# A helical minibinder against a YlxR domain protein

The binder covers a helical patch near the C-terminal end of a YlxR domain-containing protein from Cyanophyceae, along with the proline-rich loop that follows. All structures and binding effects here are inferred by computation, not observed.

Target: MTPPRQRTTQKHKMPPGTRRCLSCRTLAPREQFWRVVRLFPSHQVVLDQGMGRSAYLCPRRECLQQAQQKNRLGKVLKTPIPPEIYATLWARITIPDPVPDTHLPNAQSDPQYRESGGHG

Starting binder: QSMEEYAEIAKALYEEIDEKLRDPNLSPEEREFFREARKKLRLFVGYYEAAGGSAEEMRKILGMSKKEFREFMRKFVNLLKKTKKELAQ

Structure prediction before any mutation:
């Protein structure tokens, strides 16, 4: 569980390289999150890399479940989220293997960050 | 067999494929087959989890008609059988 004290209500500024989980709102270095990107200008949704509007999510079951149930990714990225995105993220949790997800456009990534992500 | 059983089989075969892909003596054809099978198995588990274990929800997530989903499942079961056969060599 991400520490609550890293979840801030500061609206003006975040430290460089710090992002907020879209579900639990914990602040942490961006390397600790999965990144979901709506690519500019195609609006294709990809994981981890690419240029465009982005949302960040803890690589944790609870955070993914909330994001999916409430369509948080769709709301923040202002685009429909292909079901393949959710399937891929669930696969990472269920089979935590560092094998890249090549069925999605540009889903290249290192092992997940955090406690499990850095080791899975 | 149930969706849960298929997901468990897929997870087990995934692990066996991972081990098999460490074999430097695989032919290029075998290596390609196992890479594709591994990808399909992991994605199946992902859809199963995204659907909360429900076949009907999985069908909806995949955007398939009931007929298309039956064919999808038939092909997946054939992949499981073929994968087991190829791993036994």
């Amino acid at each position: 569980m991400t520490p609550p004290r890293q979840r801030t209500t500061q609206k003006h500024k975040m430290p460089p390289g710090t992002r907020r989980c879209l579900s639990c709102r914990t602040l942490a270095p961006r390397e600790q999150f999965w990144r979901v990107v709506r690519l500019f200008p195609s609006h294709q949704v990809v994981l981890d890399q690419g240029m465009g509007r982005s949302a960040y999510l803890c690589p944790r079951r609870e955070c993914l479940q909330q994001a999916q149930q409430k369509n948080r990714l769709g709301k923040v990225l202002k685009t429909p989220i292909p079901p393949e995105i959710y399937a891929t993220l669930w696969a990472r949790i269920t089979i935590p293997d560092p094998v890249p997800d090549t069925h999605l456009p540009n889903a290249q990534s290192d092992p997940q960050y955090r406690e499990s992500g850095g080791h899975g | 067999q149930s969706m849960e059983e298929y997901a468990e089989i897929a997870k087990a075969l995934y692990e066996e494929i991972d081990e098999k892909l460490r074999d430097p003596n695989l032919s290029p054809e075998e290596r390609e087959f196992f890479r594709e099978a591994r990808k399909k198995l992991r994605l199946f588990v992902g859809y199963y989890e995204a659907a909360g274990g429900s076949a009907e929800e999985m069908r909806k997530i995949l955007g398939m008609s009931k007929k298309e989903f039956r064919e999808f499942m038939r092909k997946f079961v054939n992949l499981l059988k073929k994968t087991k056969k190829e791993l036994a060599q």

Each trial makes substitutions in the parent, the best design so far, and is compared with it. Substituted residues belong to the binder.

## The flanks and center of the interface

Trial 1. K11 in helix 1 rests against target I95, and I61 in helix 3 against target P83. How does K11S/I61M affect predicted affinity?

Prediction: Affinity falls sharply, and no reliable binding pose emerges. Serine may be too short to reach I95, but the two substitutions cannot be judged separately.

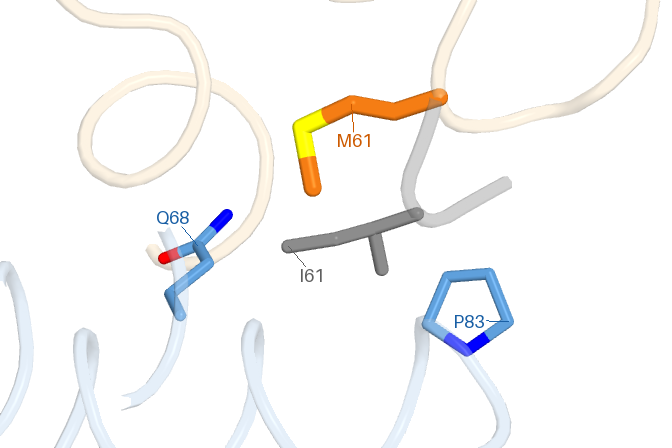
I61M is shown near target Q68 and P83, with the old side chain gray, the new one orange and target residues blue. Dashes in these pictures mark polar contacts in a single prediction; the discussion ignores those that don't recur across predictions.

Trial 2. G46 in helix 2 grazes target A87, W90 and A91. Is G46A predicted to improve on the parent?

Prediction: No, it is a large step backward, with no dependable pose. The helices probably approach too closely here to admit even a methyl group.

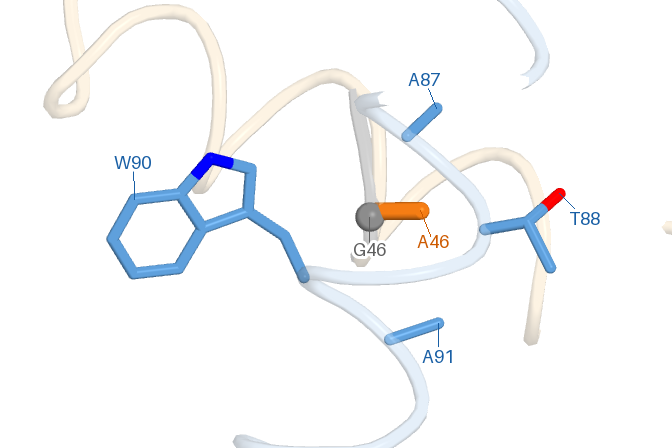
G46A is overlaid on the parent's pose beside target A87, T88, W90 and A91.

Trial 3. R38 in helix 2 brushes target V99. What happens to modelled binding with R38F?

Prediction: Binding drops steeply, and the binder finds no convincing placement. Arginine's charge or flexibility may matter, though such a faint contact does not explain the loss.

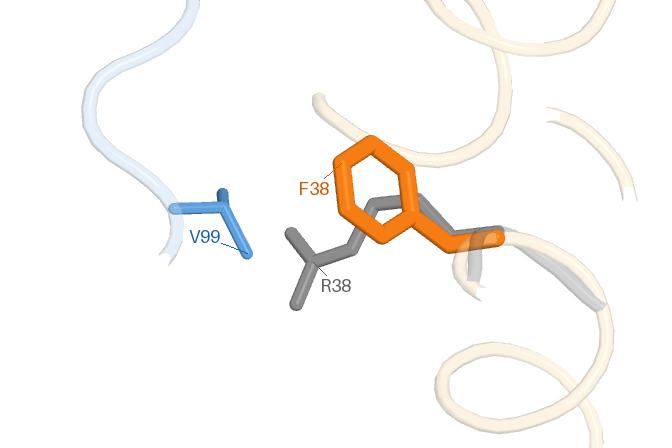
R38F is overlaid on the parent's pose near target V99.

Trial 4. A50 in helix 2 contacts target W90, and its backbone hydrogen-bonds to target Q68. Is it true that A50M is expected to bind more poorly than the parent?

Prediction: No, it binds far more strongly. M50 keeps the hydrogen bond and nestles against target Q68, P83, Y86, A87 and W90. Its long, flexible, nonpolar side chain likely fills a hollow that alanine leaves open. Binder Y47 also gains a hydrogen bond to the backbone of target E84. The A50M design becomes the parent.

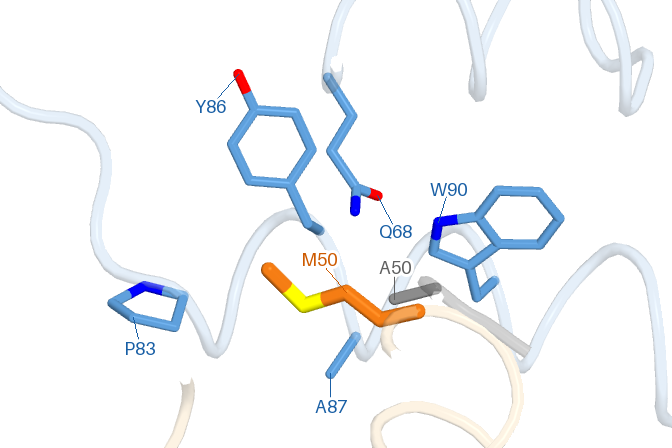
A50M is shown among target Q68, P83, Y86, A87 and W90.

## Helices 2 and 3

Trial 5. In this parent, R38 has no persistent contact with the target. Evaluate the effect of R38D on predicted affinity.

Prediction: Affinity decreases greatly. D38 makes no lasting contact either, but the pose shifts and binder R42 loses target A91. The nearby target loop carries D97 and D101, so losing a positive charge could be costly.

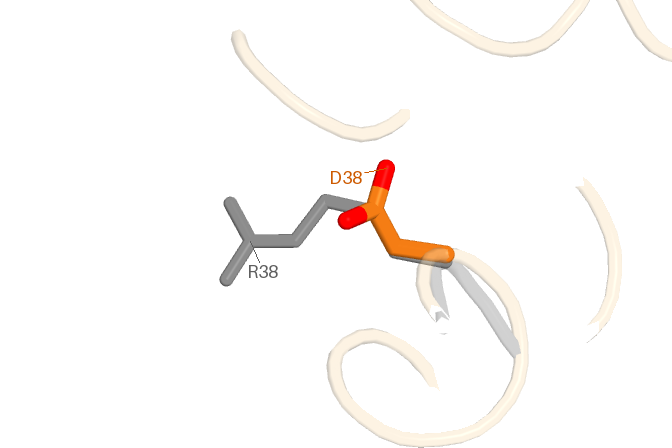
R38D is shown with no target residue close enough to draw.

Trial 6. I61 now only skims target P83. Does I61V improve on the parent in the models?

Prediction: No, they are roughly equal. Valine skims P83 too, suggesting that isoleucine's extra carbon contributes little. The parent keeps I61.

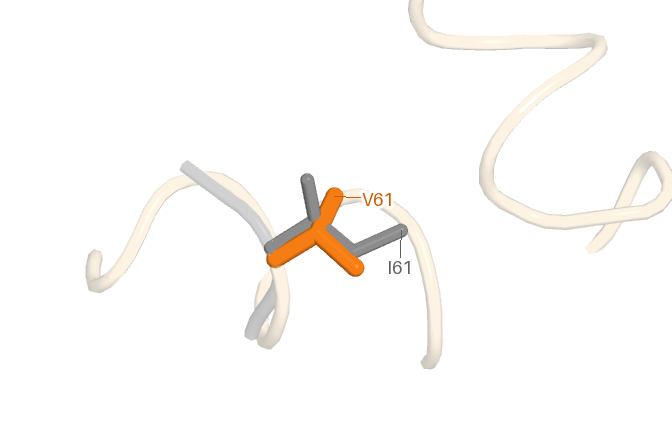
I61V is shown with no target residue within drawing range.

Trial 7. G46 lies just against target A87, W90 and A91, and I61 just against target P83. What should happen to binding with G46A/I61M?

Prediction: Binding decreases heavily, leaving no trustworthy pose. G46A alone had this effect in the starting design, so crowding could account for it. The role of I61M remains unresolved.

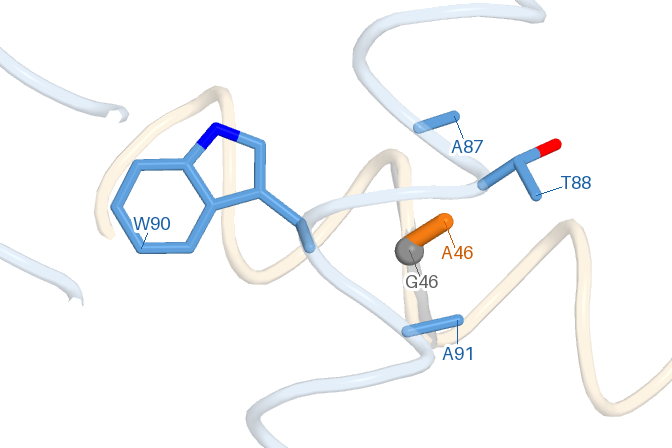
G46A is overlaid on the parent's pose next to target A87, T88, W90 and A91.

Trial 8. R38 lacks a regular partner on the target. A colleague expects R38N to bind more poorly than the parent. Do the models agree?

Prediction: Yes, and by a wide margin. N38 finds no partner, and the pose moves, bringing binder R42 near the like-charged target R92. Aromatic, acidic and neutral polar replacements all fare badly, pointing to a need for arginine's charge or reach.

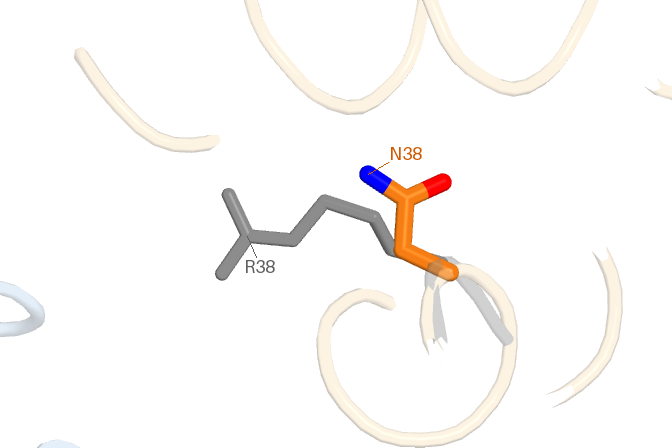
R38N is shown with no target residue near enough to include.

Trial 9. L43 in helix 2 leans on target E84 and A87. How does L43V affect computed affinity?

Prediction: There is no discernible effect. The shorter valine gives up both contacts, which suggests that they add little. L43 stays in the parent.

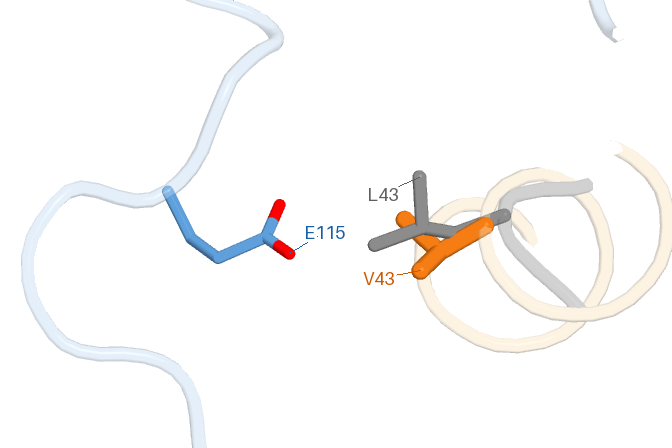
L43V is shown with target E115.

## Contacts along the target's helix and loop

Trial 10. Y14 in helix 1 lies against target I95 and P98, and L43 against target E84 and A87. Is Y14K/L43F a predicted improvement?

Prediction: No, it is much worse and has no reliable pose. Lysine puts a charge on a nonpolar surface, and phenylalanine may crowd the target helix. Either could be responsible.

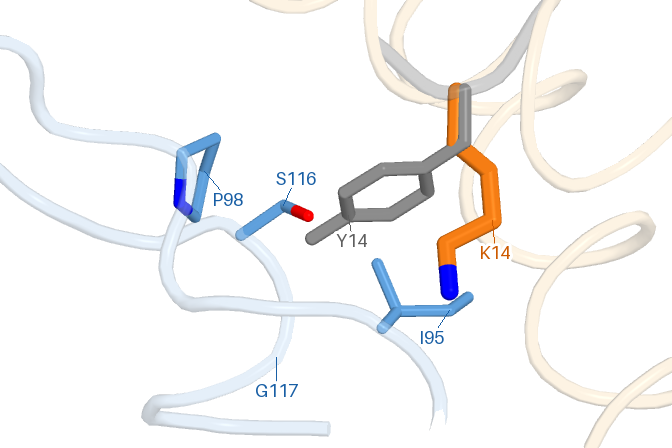
Y14K is overlaid on the parent's pose with target I95, P98, S116 and G117.

Trial 11. R38 has no stable target contact, while M50 sits among target Q68, P83, Y86, A87 and W90. What happens to modelled binding with R38L/M50I?

Prediction: Binding falls a long way, and no credible pose remains. Branched isoleucine may fit the hollow poorly, but losing R38 was already damaging on its own.

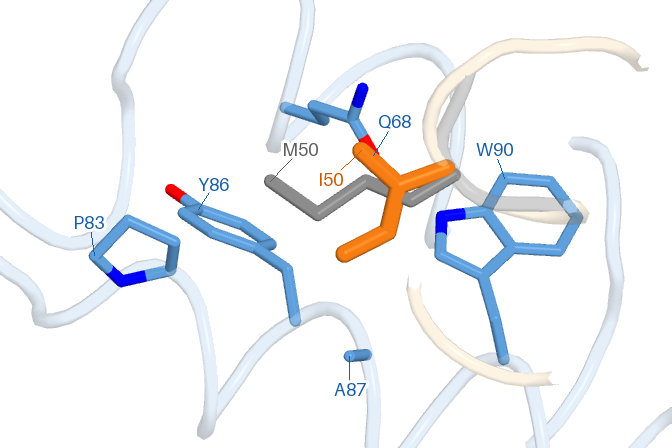
M50I is overlaid on the parent's pose among target Q68, P83, Y86, A87 and W90.

Trial 12. G52, in the loop after helix 2, makes no consistent target contact. Is it true that G52A is predicted to weaken binding?

Prediction: No, binding is comparable. Alanine also stays clear of the target, and there seems to be room for a methyl group here, unlike at position 46. The parent retains G52.

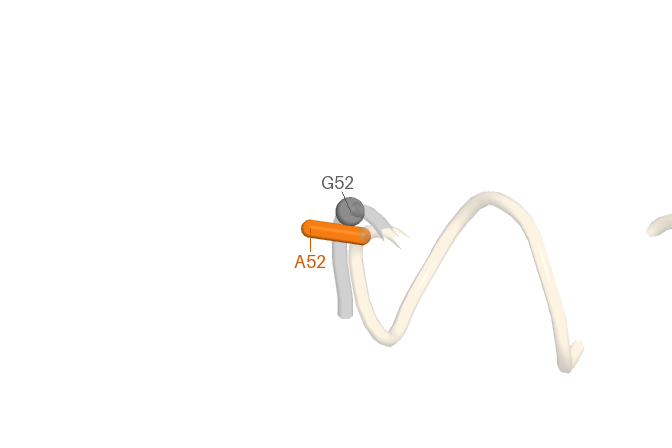
G52A is shown with no target residue in drawing range.

Trial 13. V45 in helix 2 contacts target T94 and I95, and M50 occupies the hollow beside target W90. Evaluate the effect of V45I/M50Q on predicted affinity.

Prediction: Affinity decreases sharply. I45 keeps valine's contacts. Q50 touches Y86 and W90 and hydrogen-bonds to the backbone of A87, but loses Q68 and P83. A polar amide may suit this hollow poorly, although neither substitution is tested alone.

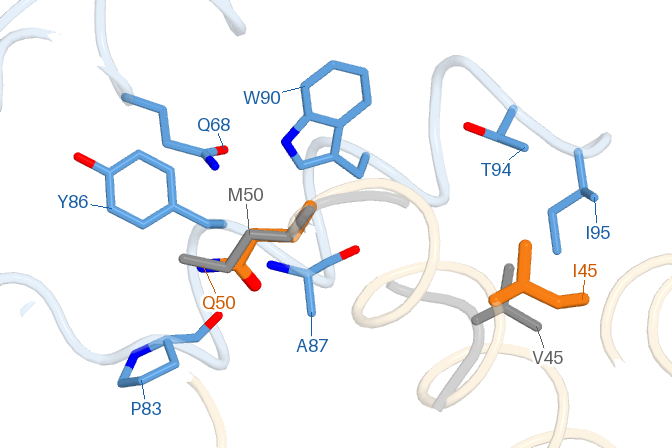
V45I/M50Q is shown with target Q68, P83, Y86, A87, W90, T94 and I95.

Trial 14. V45 presents a small nonpolar group to target T94 and I95. Is V45E expected to improve on the parent?

Prediction: No, it is a major step backward. Glutamate keeps both contacts and adds a hydrogen bond to T94, but the pose shifts. That bond probably cannot repay the cost of partly burying a charge beside I95.

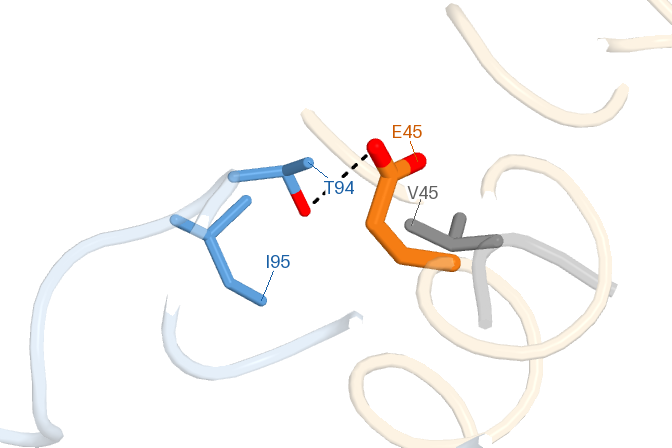
V45E is shown beside target T94 and I95.

## The rim and outer surface

Trial 15. E15 in helix 1 grazes target P96. E49 in helix 2 forms a salt bridge with target R61 and contacts target W90 and T94. What happens to modelled binding with E15L/E49Y?

Prediction: Binding increases. L15 settles against P96, and Y49 keeps W90 and T94 while giving up the salt bridge. Binder V45 loses T94. Added nonpolar contact plausibly outweighs these losses, but the gain belongs to the pair. This variant becomes the parent.

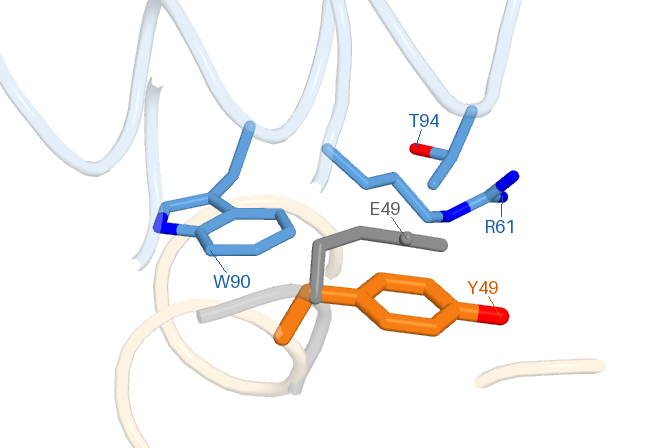
E49Y is shown with target R61, W90 and T94.

Trial 16. K75 in helix 4 has no sustained contact with the target. A colleague expects K75E to bind more poorly than the parent. Do the models agree?

Prediction: No, binding is about the same. E75 also stays off the target, presumably too distant for the charge reversal to matter. K75 is kept.

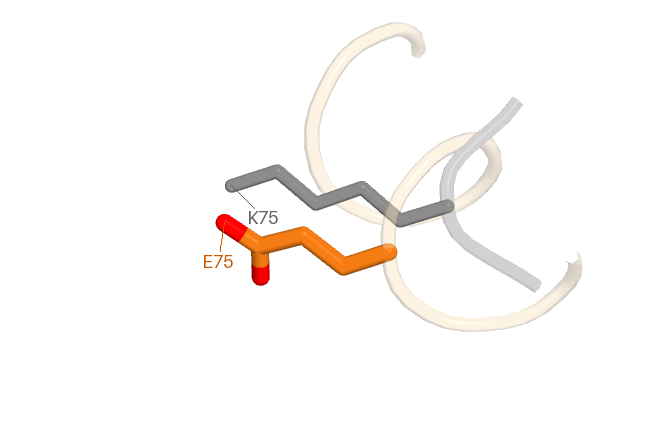
K75E is shown with no target residue close enough to draw.

Trial 17. Y14 now covers target I95, P96 and P98 and hydrogen-bonds to the P96 backbone. R22, also in helix 1, touches target V99. How does Y14L/R22V affect computed affinity?

Prediction: There is no discernible effect. L14 keeps only I95, and V22 loses V99. Binder K11, L15 and D18 also lose contacts with the target loop. The contacts do not explain this tolerance, and the parent is unchanged.

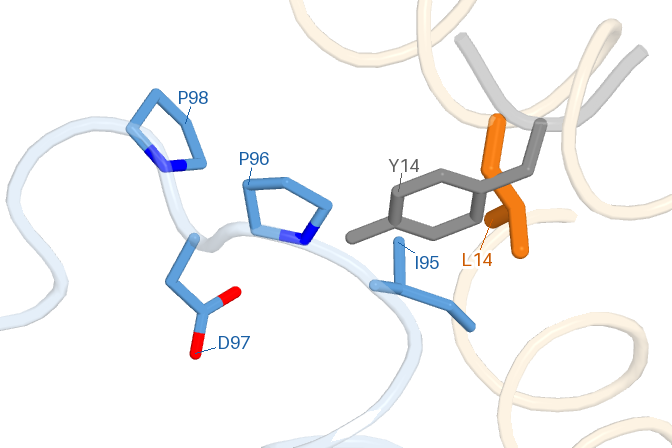
Y14L is shown near target I95, P96, D97 and P98.

## What this target wants from a binder

The best design carries E15L/A50M/E49Y. It is predicted to bind far better than the start, with a confidently modelled interface.

Final binder: QSMEEYAEIAKALYLEIDEKLRDPNLSPEEREFFREARKKLRLFVGYYYMAGGSAEEMRKILGMSKKEFREFMRKFVNLLKKTKKELAQ

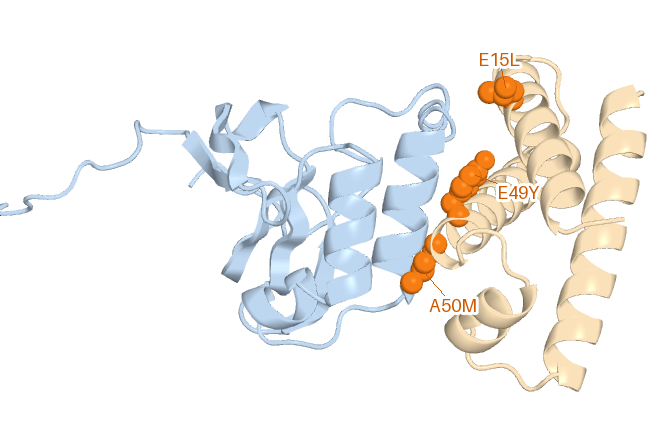
The final complex shows the target in pale blue, the binder in pale orange and the substituted side chains as orange spheres.

The predictions favor an interface carried by binder helix 2. Position 50 needs a long, flexible, nonpolar side chain, with methionine filling the hollow formed by target Q68, P83, Y86, A87 and W90. Position 46 needs glycine, and valine suits position 45. Y47 covers target P83 and A87, while Y49 against target W90 and T94 is favored together with L15 against target P96.

Along the target's acidic loop, the models favor keeping the binder's arginines. In the final complex, R38 rests on P98 and hydrogen-bonds to the V99 backbone, while R35 and R42 form salt bridges with D101 and D97, respectively. Only R38 is tested by substitution.

The predictions argue against replacing R38, adding a side chain at 46 or placing an acid at 45. Isoleucine and glutamine at 50 are suspect, though tried only in pairs. L43V, G52A, I61V, K75E and Y14L/R22V are tolerated without predicted gain.